The target is the ribonuclease P protein component.

Target sequence: MSQKTIQKLTKRAQFLFMRQGARAGRGVVLVEARRRDEAGPIGLGLTASKKVGNAVTRNRARRRLREAARQLLPDHGLAGVDYVLVARQSTPEADWTALLDDLKNALIRLRAELETGAAARPQRAPSLNKRETPTESD

Starting binder sequence: GEEELEAYAASLRKEMEAKNPDDAFDLYLDSIVESSALAEKASPELAEFYSAQFDAVAETAIDVLGDPPQEEAND

Computed backbone of the complex, before any changes:
């Protein structure tokens, strides 16, 4: 059971505790990511509020986000990490290519943050000055 | 400032508690999406306020919805 397995998040608590992770808002989607474990399935939660539209529209938004995630998570998701994709008002009408680009860019940023944030960034103090950190990533 | 944050959180909690769990969760989602979007556009001082608002929304929702291992009657 390696990083290719995607498992649905289904309980409200799983969505609420995503606030402890990192988040990236990009145009047509808000993405949250939270490390659950060092390995194991990728978690995927999809959600849309009533502000997105009626039930038909919300279902369409979730299906579009699910398909985008299925295309992008194998390459850009991390094993043992939960991802929640929150639809915005623009998600149902977004151009497909724009939606894919927005999600991809969010996933790339979140991956970088999860892989370096635990070591590179203080959680409370944003006074991290000039960094002569290792040049491995950036 | 802080008084507005407290008033916002108290109002939000009251509203969430008056709704069934699904509608309360929906309100949570709308609130975090709005706070995140506002923080992206705001001046630095205002962005900090909206980030604090996001945190207050999330904490309130956990208190109202996230909770206990038992599912007490919520209707």
């Amino acid at each position: 059971m390696s990083q290719k397995t995607i498992q649905k998040l289904t309980k409200r608590a799983q969505f609420l505790f995503m606030r402890q992770g990192a988040r990236a808002g990009r145009g047509v989607v808000l993405v949250e990511a939270r490390r659950r474990d060092e390995a194991g399935p990728i978690g995927l939660g999809l959600t849309a509020s009533k502000k997105v539209g009626n039930a038909v529209t919300r279902n369409r938004a979730r299906r579009r986000l699910r398909e985008a995630a299925r295309q992008l998570l194998p390459d850009h998701g991390l094993a043992g990490v939960d991802y929640v994709l929150v639809a915005r008002q623009s998600t149902p009408e977004a151009d497909w290519t724009a939606l894919l680009d927005d999600l991809k860019n969010a996933l790339i940023r979140l991956r970088a943050e999860l892989e370096t944030g635990a070591a590179a960034r203080p959680q409370r103090a944003p006074s991290l000055n000039k960094r002569e950190t290792p040049t491995e990533s950036d | 400032g802080e008084e507005e944050l407290e008033a916002y959180a108290a109002s939000l909690r009251k509203e969430m508690e008056a709704k069934n769990p699904d509608d309360a969760f929906d309100l949570y989602l709308d609130s975090i999406v709005e706070s995140s979007a506002l923080a992206e556009k705001a001046s630095p001082e205002l962005a900090e306020f909206y980030s604090a608002q996001f945190d207050a929304v999330a904490e309130t929702a956990i208190d109202v919805l996230g909770d206990p291992p038992q599912e007490e009657a919520n209707d």

Every structure here is modelled, and every verdict on binding is a prediction from those models rather than a measurement.

## Variant 1: P21A/I62A

What happens when the binder's Pro21 and Ile62 both become alanine?

Result: Predicted binding is essentially unchanged, and the starting design remains the incumbent. In the variant, Ala21 grazes target Arg12 and Ala62 rests against target Arg19. The start has no reliable docking position, so there are no earlier contacts to compare.

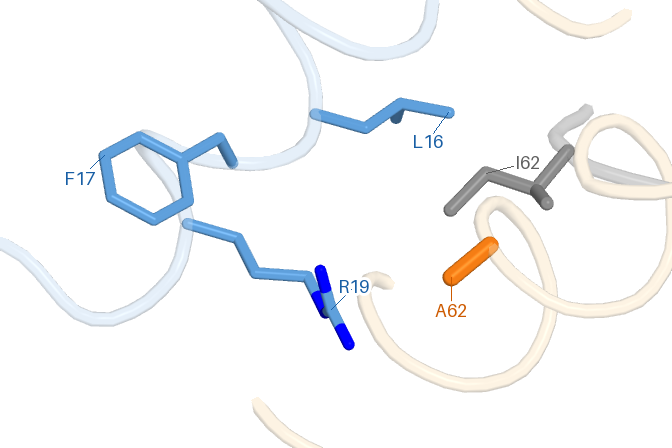
I62A with target Leu16, Phe17 and Arg19; close-ups show the old side chain in gray, the new one in orange and target residues in blue. The close-ups each come from a single predicted structure, whose polar contacts are dashed; a bond that most other predictions lack is treated as absent in the text.

## Variant 2: Y28F/A58R

How does the binder fare with phenylalanine for Tyr28 and arginine for Ala58?

Result: Predicted binding is greatly improved, making this the incumbent. Where the start has no dependable placement, Phe28 now lies against target Leu16. Arg58 hydrogen-bonds to the backbone of target Phe15 and Leu16, runs alongside Met18 and Arg19, and forms a salt bridge with Glu32. Its long side chain and charged tip seem well matched to this site, though the variant cannot separate the swaps.

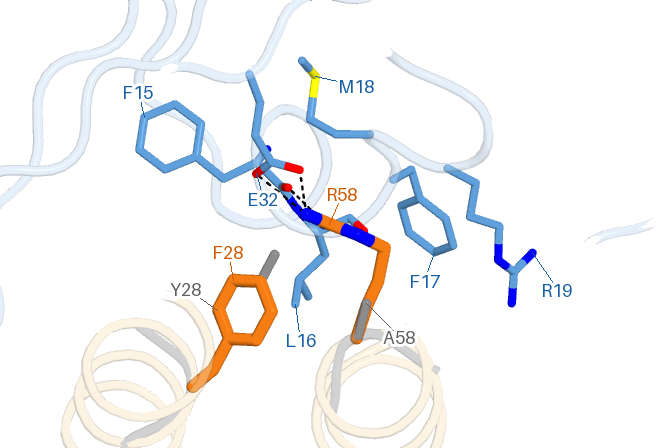
A58R and Y28F with target Phe15 through Arg19 and Glu32, the old binder laid onto the new pose.

## Variant 3: F54Y/I62L

What comes of two conservative binder swaps, Phe54 to tyrosine and Ile62 to leucine?

Result: The pair reduces predicted binding. Phe54 touches target Arg23, Leu30 and Glu32, whereas Tyr54 keeps Arg23, hydrogen-bonds to Glu32 and leaves Leu30. Leu62 meets the same target residues as Ile62 (Leu16, Phe17 and Arg19), so position 54 is the likelier cause.

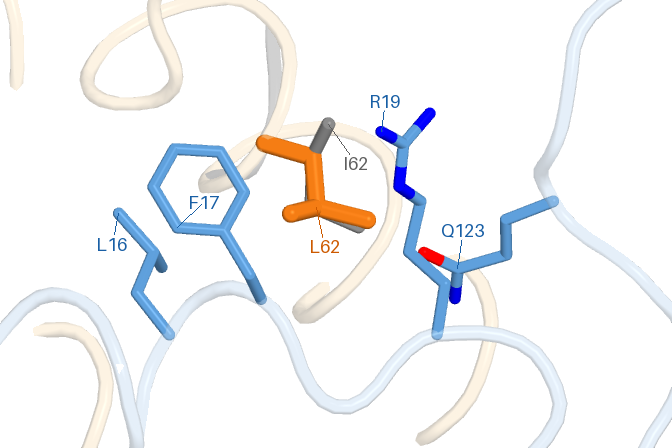
I62L with target Leu16, Phe17 and Arg19, the old binder laid onto the new pose.

## Variant 4: D30Q/L65W

What if the binder's Asp30 becomes glutamine and its Leu65 tryptophan?

Result: Predicted binding holds about level, and the incumbent stays. Gln30 remains against target Lys51 but lacks the aspartate's hydrogen bond to Ser49. Trp65 leans on target Leu16 as the leucine does. Elsewhere, binder Glu40 gains a hydrogen bond to the backbone of target Arg26, which may offset the loss.

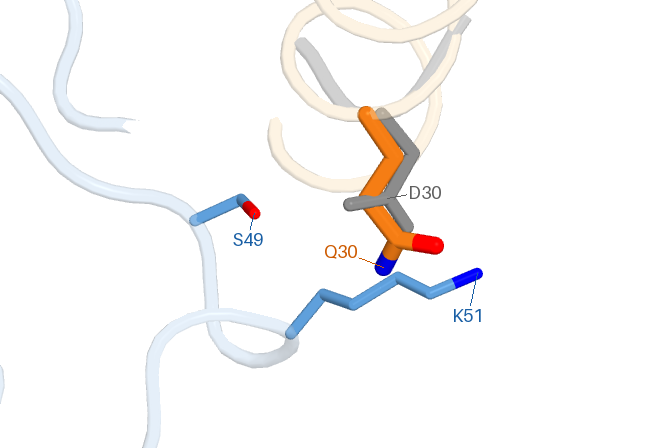
D30Q with target Ser49 and Lys51, the old binder laid onto the new pose.

## Variant 5: F54Y

What does tyrosine at binder position 54 do by itself?

Result: F54Y alone reduces predicted binding. Again the ring gives up target Leu30 and gains a hydrogen bond to Glu32, while binder Ser51 exchanges a backbone hydrogen bond to target Arg23 for a side-chain one. Nonpolar contact with Leu30 appears to be worth more than what the hydroxyl adds.

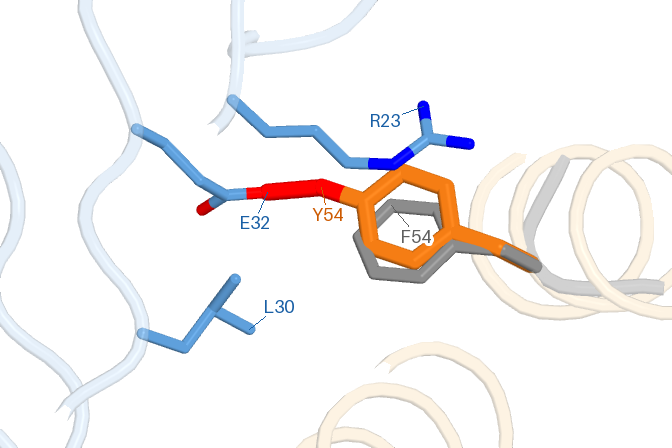
F54Y with target Arg23, Leu30 and Glu32, the old binder laid onto the new pose.

## Variant 6: R58I/D67Y

How do isoleucine for Arg58 and tyrosine for Asp67 affect the binder?

Result: Predicted binding is sharply reduced, and the binder can no longer be placed with confidence. Isoleucine can supply neither the salt bridge to target Glu32 nor arginine's hydrogen bonds to the target backbone. Asp67 has no consistent contact to lose, which suggests position 58 is responsible.

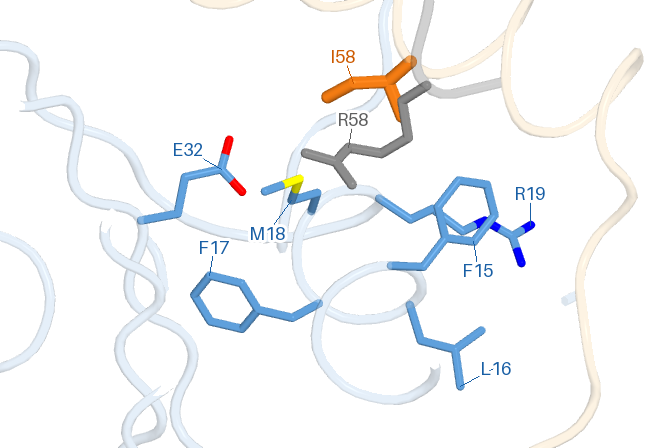
R58I with target Phe15 through Arg19 and Glu32.

## Variant 7: E40S/F54L

What follows when the binder's Glu40 becomes serine and its Phe54 leucine?

Result: Together they greatly reduce predicted binding. Glu40 touches target Gly25 and pairs with Arg88, but the short Ser40 finds no lasting partner. Leu54 retains only target Arg23. Binder Ile32 also leaves target Leu30, and binder Ser36 and Ser51 lose hydrogen bonds to target Arg88 and Arg23, respectively. Either smaller side chain could be behind this loosening.

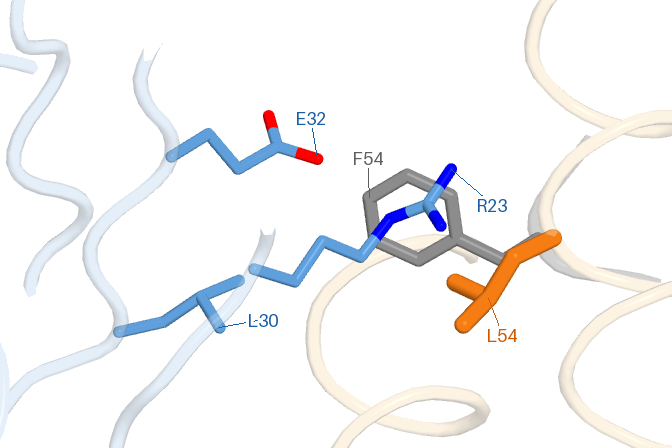
F54L with target Arg23, Leu30 and Glu32.

## Variant 8: D26Q/E48M

What if two binder acids, Asp26 and Glu48, become glutamine and methionine?

Result: There is little change in predicted binding, so neither swap is kept. Although the binder shifts, Gln26 preserves the aspartate's contacts with target Ser49 and Lys50, including a hydrogen bond to the Lys50 backbone. That bond apparently needs no charge. Glu48 has no regular partner, and Met48 only brushes target Pro126.

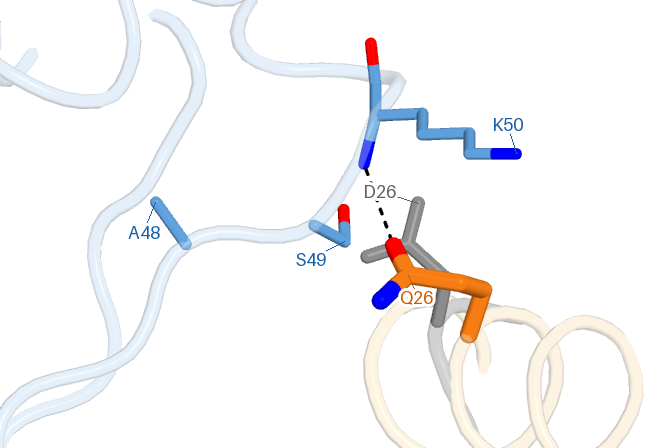
D26Q with target Ala48, Ser49 and Lys50.

## Variant 9: R58A

How does the binder respond when Arg58 returns to alanine and Phe28 stays?

Result: Predicted binding is greatly reduced. Ala58 touches only target Arg19, without the backbone hydrogen bonds or the Glu32 salt bridge. Binder Phe54 also loses target Leu30 and Glu32, and binder Glu59 loses its salt bridge to Arg19. This single swap isolates the value of Arg58, which seems to hold its neighbours in position too.

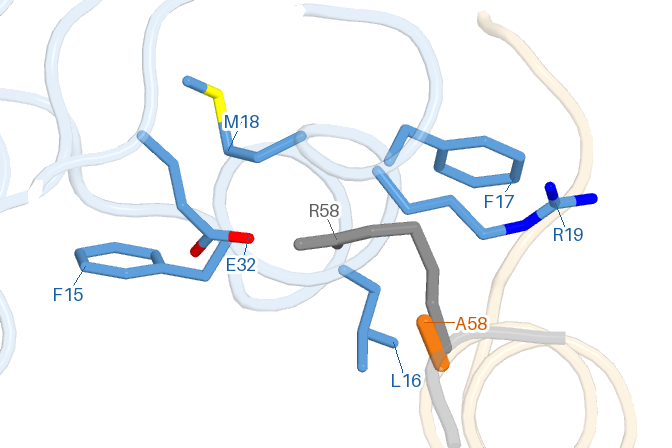
R58A with target Phe15 through Arg19 and Glu32.

## Variant 10: P69L

What does leucine do in place of the binder's Pro69?

Result: P69L greatly improves predicted binding and joins Y28F/A58R in the incumbent. Proline makes no persistent contact, whereas leucine settles against Arg12, Ala13 and Leu16 on a target helix. Binder Gln70 and Ala73 now reach target Phe17 and Lys11, respectively. Leucine adds nonpolar surface, and removing proline may also steady this end of the binder's third helix.

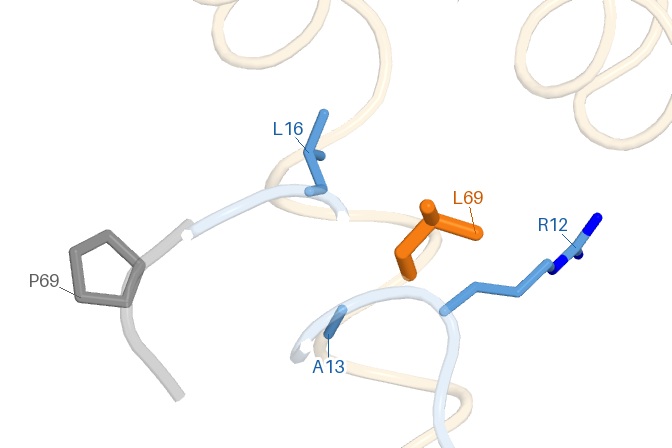
P69L with target Arg12, Ala13 and Leu16, the old binder laid onto the new pose.

## Variant 11: E40Y/I62E

What happens with tyrosine for the binder's Glu40 and glutamate for its Ile62?

Result: Predicted binding is steeply reduced, and no trustworthy arrangement of the complex emerges. Tyrosine cannot replace the salt bridge to target Arg88, and glutamate puts a charge where isoleucine meets the target's nonpolar Leu16 and Phe17. Either mismatch, or both, could be the cause.

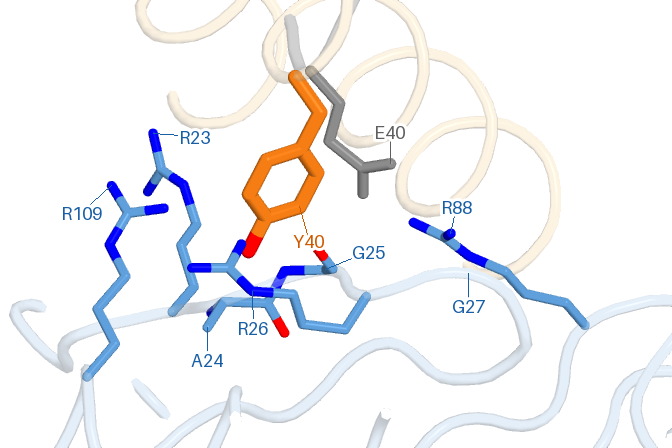
E40Y with target Arg23, Gly25, Arg26 and Arg88, the variant laid onto the earlier design's pose.

## Variant 12: R58A

With Leu69 now in the binder, what does alanine at position 58 do?

Result: Once more, R58A greatly reduces predicted binding. Without arginine's links to the target backbone and Glu32, the binder's placement becomes uncertain. Leu69 evidently cannot make up for them.

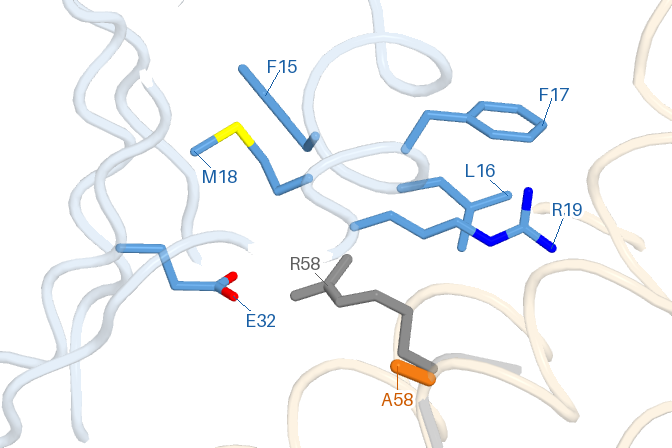
R58A with target Phe15 through Arg19 and Glu32, the variant laid onto the earlier design's pose.

## Variant 13: I62W/A73E

How does the binder fare when Ile62 becomes tryptophan and Ala73 glutamate?

Result: This variant has much reduced predicted binding. Trp62 keeps target Leu16 and Phe17 and adds Arg19 and Pro126, while Glu73 leaves target Lys11 and just skims Thr10. The binder shifts: its Phe25 gains target Leu16, but its Phe54, Leu69 and Gln70 lose target Glu32, Leu16 and Phe17, respectively. The bulky ring may displace the helix, though Glu73 could contribute.

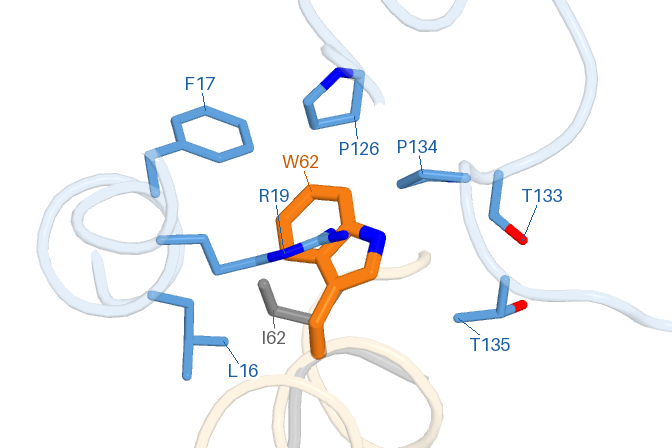
I62W with target Leu16, Phe17, Arg19 and Pro126, the old binder laid onto the new pose.

## Variant 14: P21V

What comes of replacing the binder's Pro21 with valine?

Result: Predicted binding is improved, and P21V enters the incumbent. Both residues only graze target Arg12, so direct contact does not explain the gain. Nearby, binder Asp26 acquires a salt bridge with target Lys50, perhaps because valine lets the second helix sit a little differently.

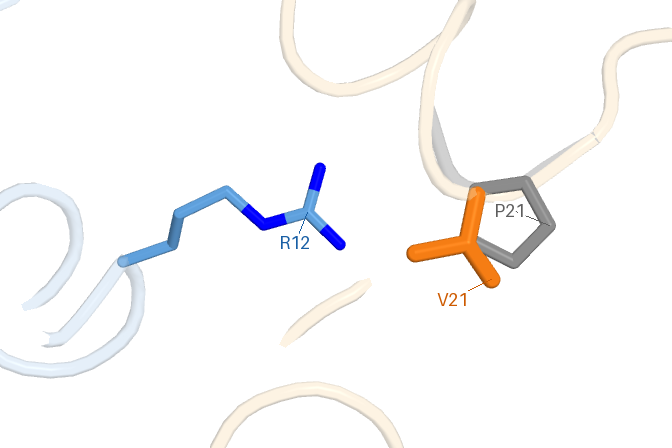
P21V with target Arg12.

## Variant 15: L69F

What if the binder's Leu69 becomes phenylalanine?

Result: The swap strongly reduces predicted binding. Phe69 meets target Arg12, Ala13 and Leu16 just as leucine does, though binder Ala73 loses target Lys11. These contacts hardly account for so large a drop; the rigid ring may simply fit less well.

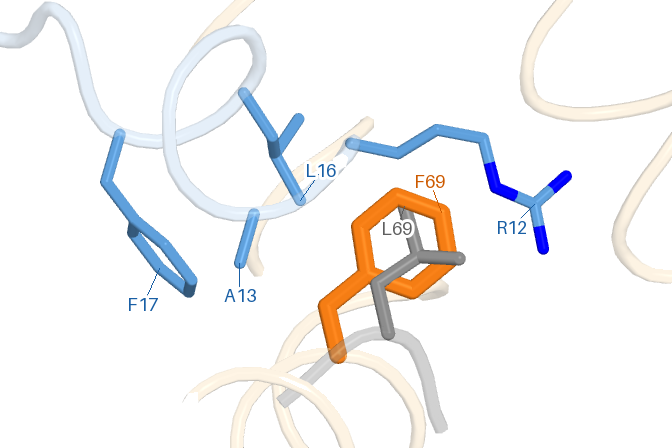
L69F with target Arg12, Ala13, Leu16 and Phe17.

## Variant 16: E40D/E59Q

How do aspartate for Glu40 and glutamine for Glu59 affect the binder?

Result: Predicted binding is reduced by a wide margin. The shorter Asp40 pairs with target Arg23 instead of Arg88, and Gln59 offers target Arg19 a hydrogen bond in place of a salt bridge. Binder Asp26 loses its salt bridge to target Lys50, and binder Ser51 its backbone hydrogen bond to Arg23. Reach and charge may both matter, but their shares are unresolved.

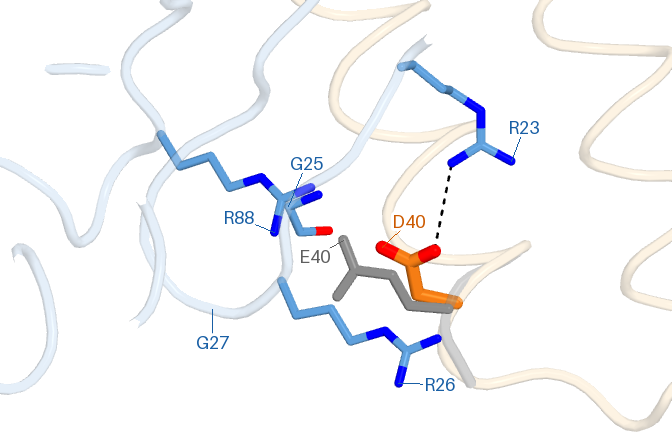
E40D with target Arg23, Gly25, Arg26, Gly27 and Arg88.

## Variant 17: E48K

What does a charge reversal, binder Glu48 to lysine, do?

Result: Predicted binding is about the same, and the incumbent stands. Neither side chain engages the target consistently, which probably explains the tolerance. Binder Ile62 picks up contact with target Arg19, to no clear benefit.

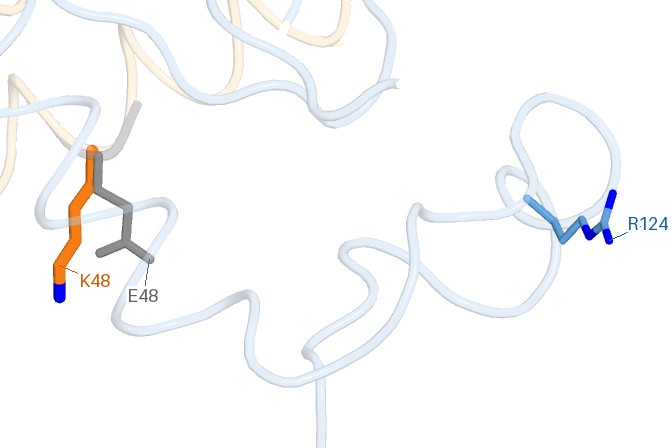
E48K with target Arg124.

## The best design

Variant 14, carrying P21V/Y28F/A58R/P69L, ranks highest, with predicted binding greatly improved over the start and a confidently modelled interface.

Final sequence: GEEELEAYAASLRKEMEAKNVDDAFDLFLDSIVESSALAEKASPELAEFYSAQFDAVRETAIDVLGDPLQEEAND

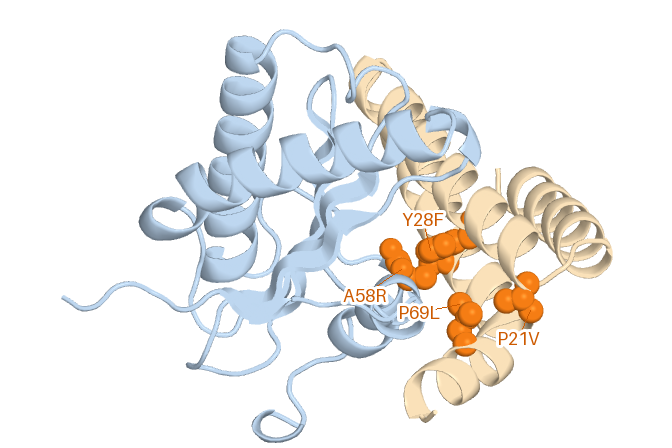
The whole final complex, with the target in pale blue, the binder in pale orange and side chains that differ from the start as orange spheres.

## What this target wants

The predictions favor arginine at binder position 58, where it reaches both target Glu32 and the backbone of Phe15 and Leu16. Around it they favor nonpolar side chains of a particular size: phenylalanine at 54 against target Leu30, and leucine at 69 against target Arg12, Ala13 and Leu16. Binder Phe28 and Ile62 also cover Leu16, though neither is tested alone. Valine is preferred to proline at binder position 21, probably for indirect reasons.

The target's many basic residues are met by binder acids, with Glu40 paired to Arg88, Glu59 to Arg19 and Asp26 to Lys50. Support for keeping the two glutamates comes only from double swaps, and glutamine at 26 is tolerated in an earlier background. Binder position 48 accepts varied side chains, and 30 and 65 tolerate the pair tried.

In the binder, the predictions argue against removing Arg58, putting tyrosine at 54, or having proline or phenylalanine at 69. More tentatively, they disfavor shrinking Phe54, shortening or neutralizing Glu40, neutralizing Glu59, and placing a negative charge or a bulky ring at 62.